Side-chain substitutions in a minibinder against RimI

The target is the ribosomal protein S18 acetylase RimI from Burkholderiaceae.

Target sequence: MSIEVREANLEDAEAIATVHVATWQAAYIGIIPEHFLNELTVAGRTAGWQKALGNGRIRVLLAHTGHVLVGWIAFGRSRDEDKDSQWAEVEAFYVLPSWWGKGVGRRLSDAVKMQLRDAGYKHVALWVLAENHRAIAAYRKLGFVHDGSSKSTQIGGASLVELRYHRALAD

Starting binder sequence: MKSLKEVLRELAEKREVNLDDESIDFLDEQLKSMGVNNEEELISLAEEVNERGIIDFSRKNKIPEPVFDIVLRLVFGD

Structure prediction before any mutation:
């Protein structure tokens, strides 16, 4: 089955939210209490995505196989204090676990690269939890490299470290 | 004056959000790390998150997105 990529619109909010909630529940196992994770709802996130898509601050590309959404990537201008207007940011990048290693991430990354180059950006960055070794490996295969930046987040008495990865948008 | 945990338990009951004691403790710790200690501050946080969106706000405050998702539900409902 081929992977098709298109830009999201308001009608896609529920599908985006469904993937978003499922990804949170998988990513935060052992970090956030299970009962807390079980109270996350698609309905709540759908409203949030309707608002985000409606105001245009975040753009989202969707990857489908047939009519099934298997991943998405949200992006916009960088909000990092040390980055200028040449920098974009991937704000969220989710692929369903059953579709990992099957080219979805590469197709989304290639499509975002083209969109960002057309918009005049020279670089793109993202932040990833240091313990998320699978995502880091995937980002490295997509050409991202750690730029030496890190930041700490406190969760339930534990310190979680995020690493910044970046890549040039020019060949 | 009600503690933040008492406020969270009351809102969770009101909104029918099933948070056990461990979840309440976790949420309390996250909110206090941002300087939120009472109901007035919690409502102000929720209003700001609602305006800015959970992804942008989570990155700025270095708090997991699910925390803000639950805060919005507790304060505003579904």
């Amino acid at each position: 089955m081929s992977i098709e990529v298109r830009e999201a619109n308001l009608e896609d909010a529920e599908a985006i939210a469904t993937v978003h909630v499922a990804t949170w529940q998988a990513a935060y196992i052992g970090i956030i209490p299970e009962h807390f994770l079980n109270e996350l709802t698609v309905a709540g996130r759908t409203a949030g995505w309707q608002k985000a898509l409606g105001n245009g601050r975040i753009r989202v590309l969707l990857a489908h196989t047939g009519h099934v959404l298997v991943g998405w990537i949200a992006f916009g201008r960088s909000r990092d204090e040390d980055k200028d207007s040449q920098w974009a940011e991937v704000e969220a990048f989710y692929v369903l676990p059953s579709w990992w290693g099957k080219g979805v991430g590469r197709r989304l990354s290639d499509a975002v690269k083209m969109q960002l180059r057309d918009a005049g950006y020279k670089h793109v960055a993202l932040w990833v939890l240091a313990e998320n070794h699978r995502a880091i490996a995937a980002y490295r295969k997509l050409g991202f490299v750690h730029d030496g930046s890190s930041k700490s987040t406190q969760i339930g008495g534990a310190s979680l470290v995020e690493l910044r990865y970046h890549r040039a948008l020019a060949d | 004056m009600k503690s933040l945990k008492e406020v969270l338990r009351e809102l969770a009951e009101k909104r029918e959000v099933n948070l056990d004691d461990e979840s309440i403790d976790f949420l309390d710790e996250q909110l206090k790390s941002m300087g939120v200690n009472n109901e007035e501050e919690l409502i102000s946080l929720a209003e700001e998150v609602n305006e800015r969106g959970i992804i942008d706000f989570s990155r700025k405050n270095k708090i997991p997105e699910p925390v803000f998702d639950i805060v919005l539900r507790l304060v505003f409902g579904d």

All structures and binding outcomes described here are computed predictions, with no affinity measurements behind them.

The first variant, K62G+I70M, comes out ahead of the starting design in the prediction. The binder's loop residue K62 packs against target K151 and T153. Glycine gives up this packing but keeps the backbone hydrogen bond to T153, and may relieve repulsion between the lysines. In helix 5, M70 still meets target F36 and E39 but no longer L40, while the binder's P64 gains target L160. Neither substitution can be credited alone, and both are carried forward.

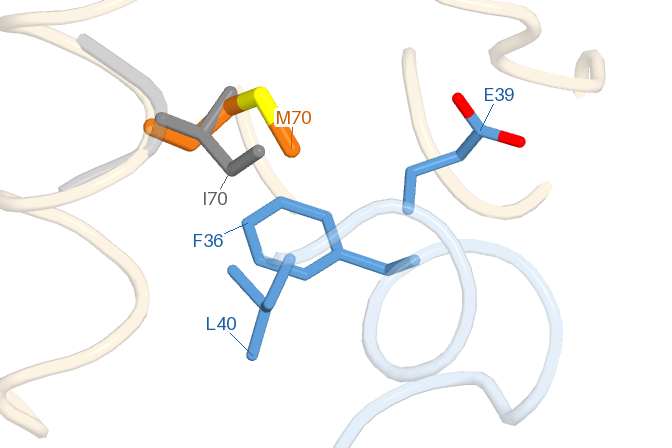
I70M beside target F36, E39 and L40, with the old side chain in gray, the new one in orange and target residues in blue. Dashes in these pictures mark polar contacts in a single prediction; the text goes by what most predictions agree on, which may be fewer bonds.

K60H+E65R is a far poorer predicted binder than the best design so far. Binder position 60 only grazes the target with either residue. E65, in helix 5, hydrogen-bonds to target H20, W24 and Y94, whereas arginine retains only the packing on W24. A long cation cannot accept hydrogen bonds as a carboxylate does, which makes E65R the likelier cause.

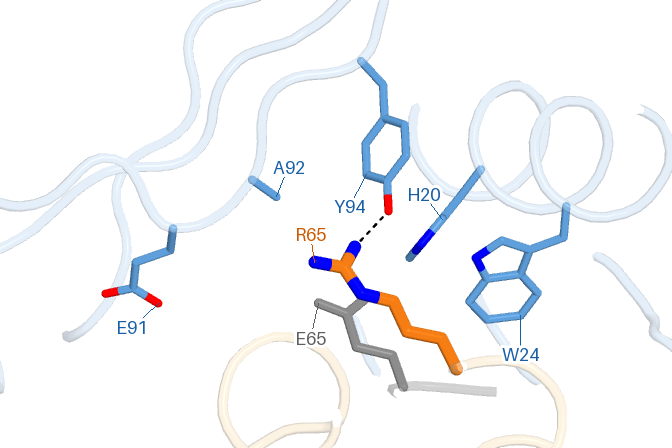
E65R with target H20, W24, E91, A92 and Y94.

E29K+R59A+P66M is predicted to diminish binding. Binder position 29 has almost no contact to lose. In helix 4, A59 keeps a backbone hydrogen bond to target K151 but loses the arginine's salt bridge to E89 and its packing on W127. M66 adds target F36 to the proline's contacts with W24, Y28, I32 and L40, yet the neighboring binder P64 loses target Y28 and L160. Methionine may disturb a local shape set by the rigid proline, though its effect is not isolated.

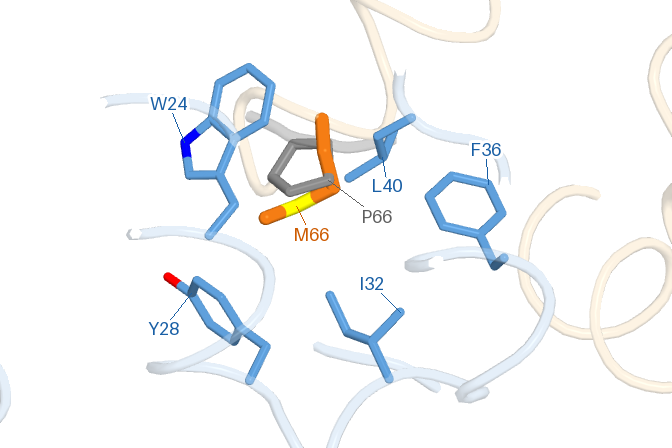
P66M with target W24, Y28, I32, F36 and L40.

D20T+D69I scores far below the best design so far. Binder position 20 packs on target H35 either way. In helix 5, isoleucine trades the salt bridge between D69 and target R45 for packing on R45 and L40, while keeping W24. The binder's N18 and L19 also lose their contacts with target H35 and E39, respectively. A branched hydrophobic residue may sit badly beside R45, but the disturbance around position 20 could also contribute.

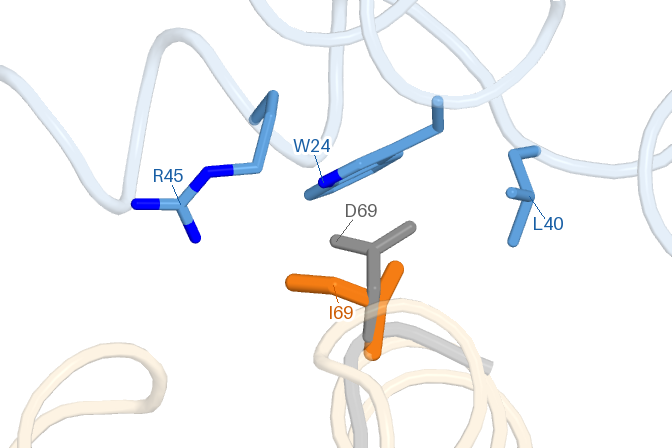
D69I with target W24, L40 and R45.

E29R+N50D+I55F is predicted to boost binding. Binder position 29 still only brushes target G156. In helix 3, D50 keeps the backbone hydrogen bond to target K51 and adds packing and a salt bridge with it. In helix 4, I55 touches target W49 and E91, and the larger phenylalanine also reaches H20, I58 and A92. Charge pairing and a better-filled pocket are both plausible explanations, and all three substitutions are retained.

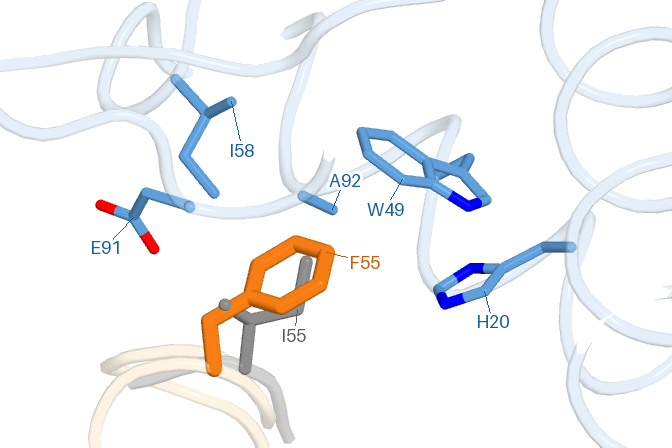
I55F with target H20, W49, I58, E91 and A92.

With V17I+N61D+P64R, the design comes out behind in the prediction. Binder position 17 still packs on target E39, and position 61 remains at the margin of T153. The loop residue P64, however, rests on target Y28, I32 and I155, and arginine exchanges this packing for a hydrogen bond to the Q154 backbone. The binder's R59 also loses target D80 and W127. The largely nonpolar patch under position 64 probably suits a charged side chain poorly.

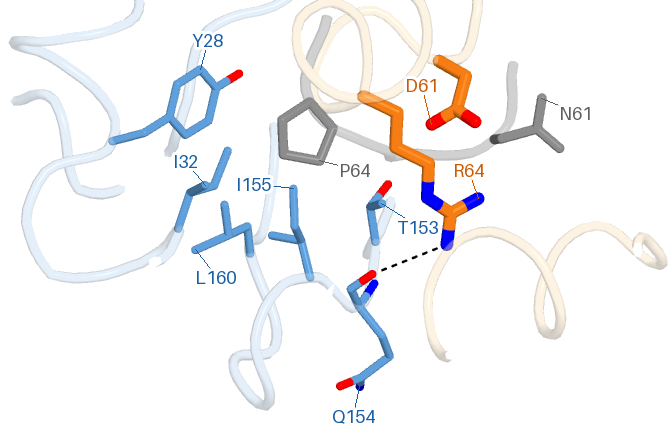
P64R and N61D with target Y28, I32, T153, Q154, I155 and L160.

V17K+P64F is predicted to be harmless, with no clear gain, and is not adopted. The binder's K17 adds a hydrogen bond to the backbone of target E39, while its R73 loses one. F64 preserves the proline's packing and extends it to target I31 and L160. The patch thus appears to accept a larger nonpolar residue without necessarily rewarding it.

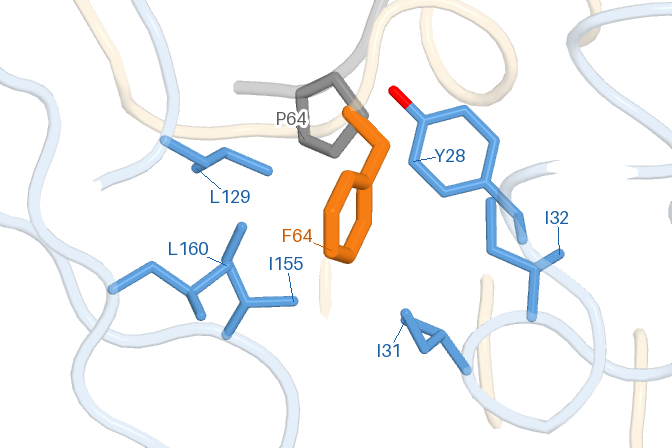
P64F with target Y28, I31, I32, L129, I155 and L160.

L19Y+L27F+E65F falls far behind in the prediction. No reliable bound arrangement emerges, so the new contacts cannot be described. Beforehand, the binder's L19 and L27 both pack on target F36, and E65 hydrogen-bonds to target H20 and W24. Aromatic rings might crowd F36, and phenylalanine cannot replace the glutamate's hydrogen bonds, but these explanations cannot be separated.

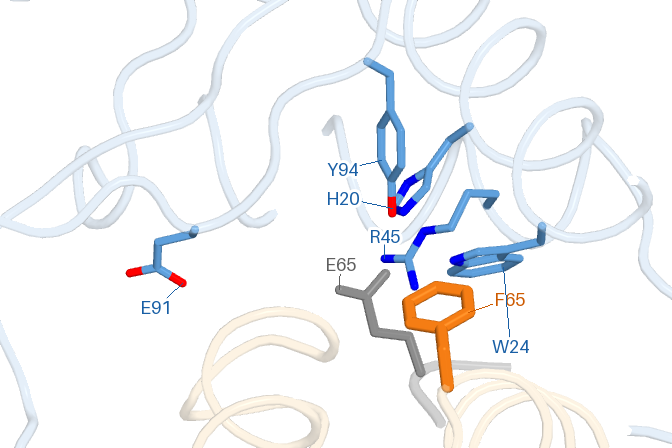
E65F, laid onto the earlier design's pose, with target H20, W24, R45, E91 and Y94.

N18D+R52A+D78P leaves predicted binding about the same and is set aside. The binder's D18 keeps its backbone hydrogen bonds to target H35 and E39 and bonds further to H35, but brings a negative charge near E39. A52 removes a positive charge near target R79 and forms a backbone hydrogen bond to target R57. The terminal position 78 loses only glancing contacts. Small gains and costs may cancel here.

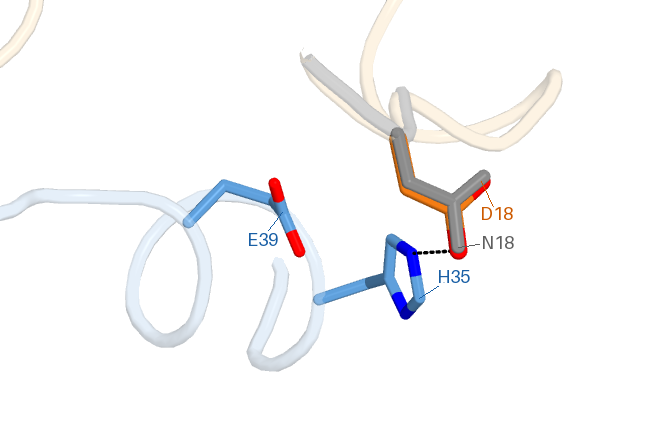
N18D with target H35 and E39.

F26I+Q30E+D69N scores level with the best design so far, which stays unchanged. In binder helix 2, I26 keeps target P33 and I155 and gains G156, but loses I32 and F36. Position 30 still packs on target I155. N69 stays on target W24 without the salt bridge to R45, while the binder's R73 gains one to target E39. The charge at position 69 therefore seems dispensable in this setting, where a small polar residue replaces it.

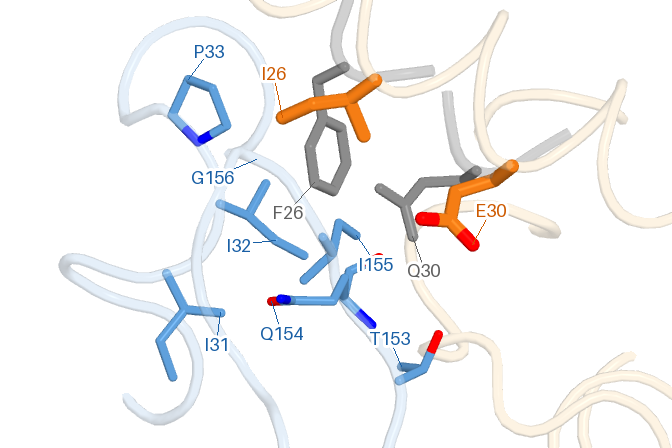
F26I and Q30E with target I31, I32, P33, T153, Q154, I155 and G156.

D20S+F26I+R59V also makes little difference to the prediction and is not kept. The binder's S20 adds a hydrogen bond to target H35, and I26 again loses target I32 and F36. V59 retains the backbone hydrogen bond to target K151 but gives up salt bridges to D80 and E89 and packing on W127. The arginine may be worth less than these contacts suggest, perhaps because it also lies near the like-charged K151. This cautions against blaming the earlier decline on R59A alone.

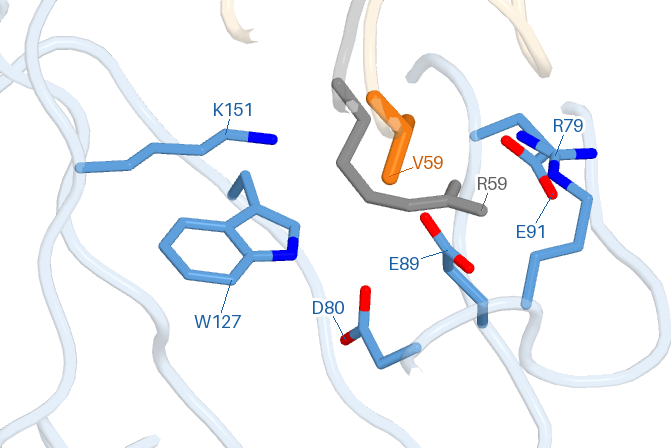
R59V with target R79, D80, E89, E91, W127 and K151.

E65R+D69P is predicted to be very harmful. The binder's R65 loses the hydrogen bonds to target H20 and W24 and makes only fleeting contact with W24, Y28 and E91. P69 packs on target W24 and R45 without a salt bridge. Since proline lacks the amide hydrogen that a helix uses, it may also distort helix 5, compounding the loss at position 65.

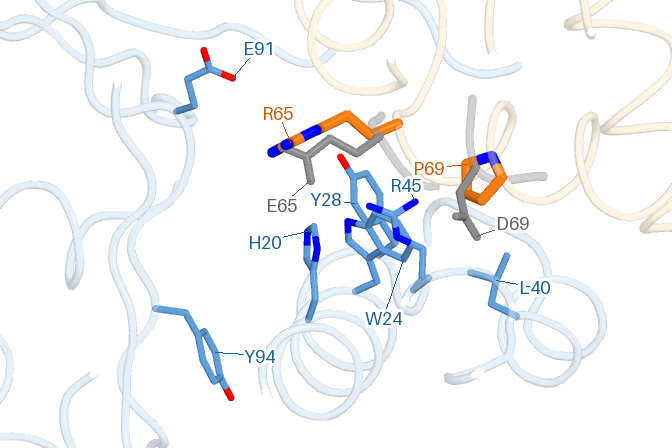
E65R and D69P with target H20, W24, Y28, L40, R45, E91 and Y94.

S23H+F26Y scores well below the best design so far, a large predicted loss. In binder helix 2, S23 hydrogen-bonds to the backbone of target F36. Histidine loses that bond and packs on target P33, H35 and F36, while the binder's D20 loses H35. Y26 keeps target I32, P33 and I155 but not F36. As isoleucine at position 26 also loses F36 without evident cost, crowding at position 23 is a reasonable suspect, although the tyrosine hydroxyl may also be unwelcome.

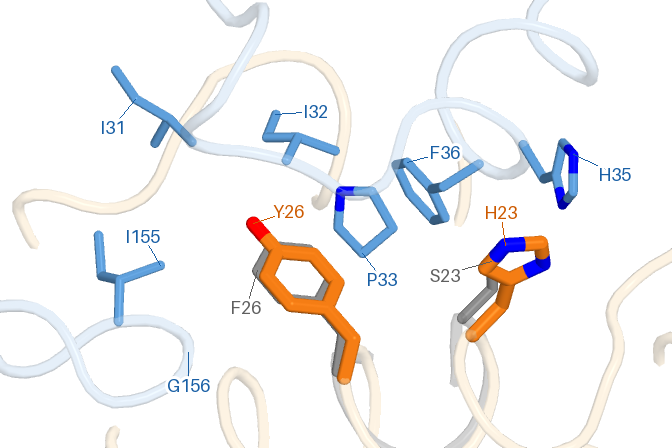
F26Y and S23H with target I31, I32, P33, H35, F36, I155 and G156.

E65R+D78N is a poorer predicted binder. This time the binder's R65 forms a salt bridge to target E91 and packs on W24, but the hydrogen bonds to H20 and W24 again disappear, and binder I54 loses target W24 and R45. Because position 78 hardly meets the target in either form, the result suggests that the new ion pair does not make up for the glutamate.

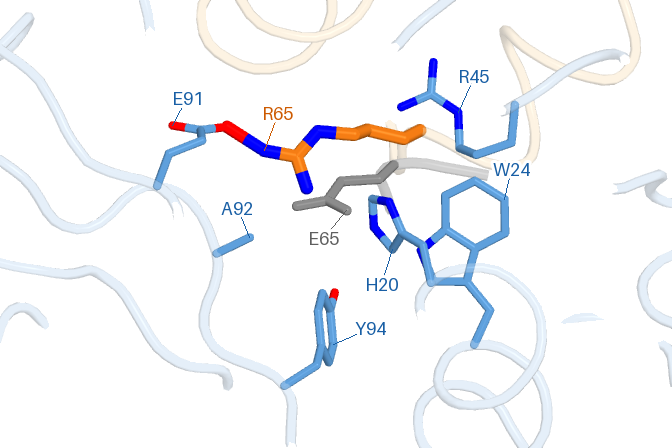
E65R with target H20, W24, R45, E91, A92 and Y94.

R59W+E65L is predicted to diminish binding sharply, and the binder shifts on the target. Its W59 packs on target R79 and D80 and hydrogen-bonds to D80, abandoning the arginine's salt bridges and its contacts with W127 and K151. L65 packs on target W24 but cannot hydrogen-bond through its side chain. The outcome fits a need for glutamate at position 65, though the bulky tryptophan could also drive the shift.

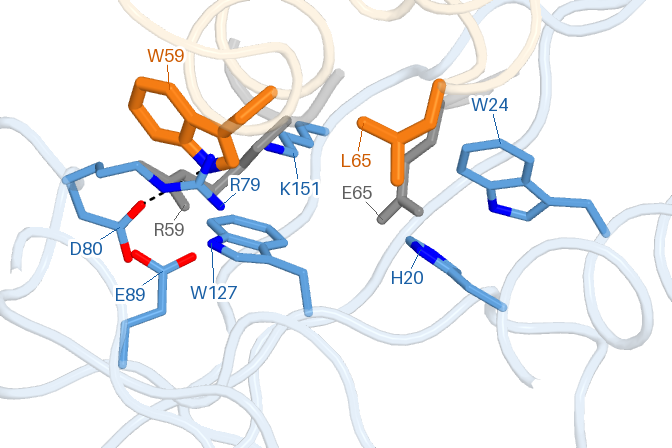
R59W and E65L with target H20, W24, R79, D80, E89, W127 and K151.

R52Y+D56Y scores above the best design so far, and both substitutions are carried forward. In binder helix 3, Y52 replaces a positive charge near target R79 with a backbone hydrogen bond to that residue. Y56 packs on target R79 as the aspartate did, and binder D50 loses its backbone hydrogen bond to target K51. Aromatic rings often pair well with arginine, which may matter here, since removing the charge with R52A brought no gain in its variant. The contacts do not settle which tyrosine helps.

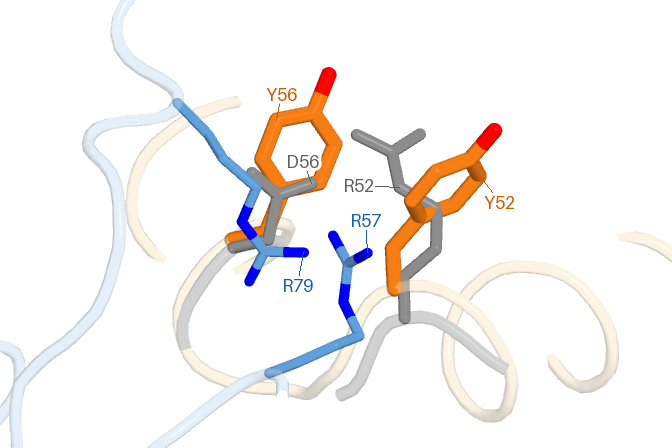
R52Y and D56Y with target R57 and R79.

I63A+R73L comes out behind in the prediction. The binder's I63 only skims target I155, and alanine has no stable contact. In helix 5, leucine cannot reproduce the hydrogen bond from R73 to the backbone of target E39, and new packing by binder P66 and D69 does not compensate. That bond also vanishes harmlessly in V17K+P64F, where K17 supplies another, so an unpartnered E39 backbone may be the cost. Lost packing within the binder at position 63 is also possible.

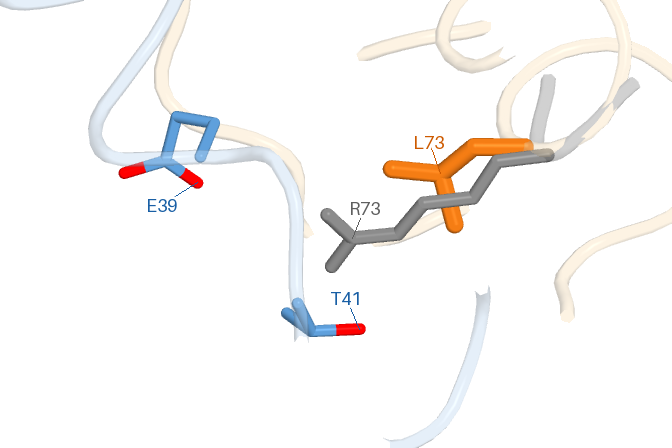
R73L with target E39 and T41.

The best design overall carries E29R+N50D+R52Y+I55F+D56Y+K62G+I70M. It is a far better predicted binder than the starting design, and its interface is modelled with confidence.

Final binder sequence: MKSLKEVLRELAEKREVNLDDESIDFLDRQLKSMGVNNEEELISLAEEVDEYGIFYFSRKNGIPEPVFDMVLRLVFGD

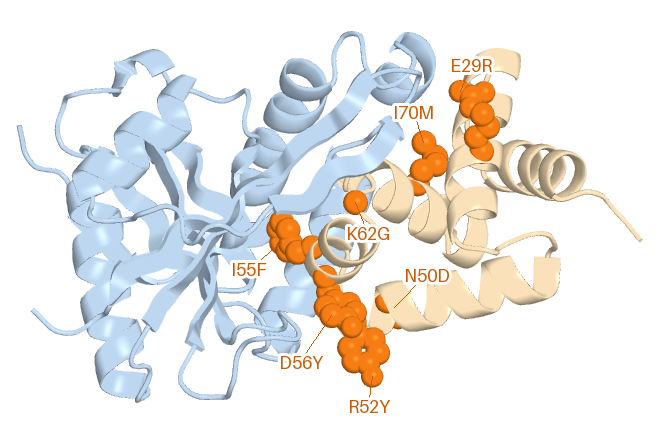
The final complex, with the target in pale blue, the binder in pale orange and side chains that differ from the start as orange spheres.

The predictions favor, most consistently, a glutamate at binder position 65 that hydrogen-bonds to target H20 and W24. Every variant placing arginine, leucine or phenylalanine there falls behind. Around it, they favor proline at binder position 66 and a nonpolar residue at 64, covering target Y28 and I32, together with a small polar residue at 69 beside target W24 and R45. Along target F36 and E39, they favor a small hydrogen-bonding residue at binder position 23, phenylalanine or isoleucine at 26, and arginine at 73.

The predicted gains come with phenylalanine at binder position 55 in the pocket by target W49, aspartate at 50 opposite target K51, tyrosines at 52 and 56 by target R79, and glycine at 62 with methionine at 70. Because substitutions are tested in groups, individual contributions remain inferences. The predictions argue against charge at binder position 64, isoleucine or proline at 69, tryptophan at 59, and bulkier aromatic residues crowded around target F36, especially where added packing costs a well-placed hydrogen bond.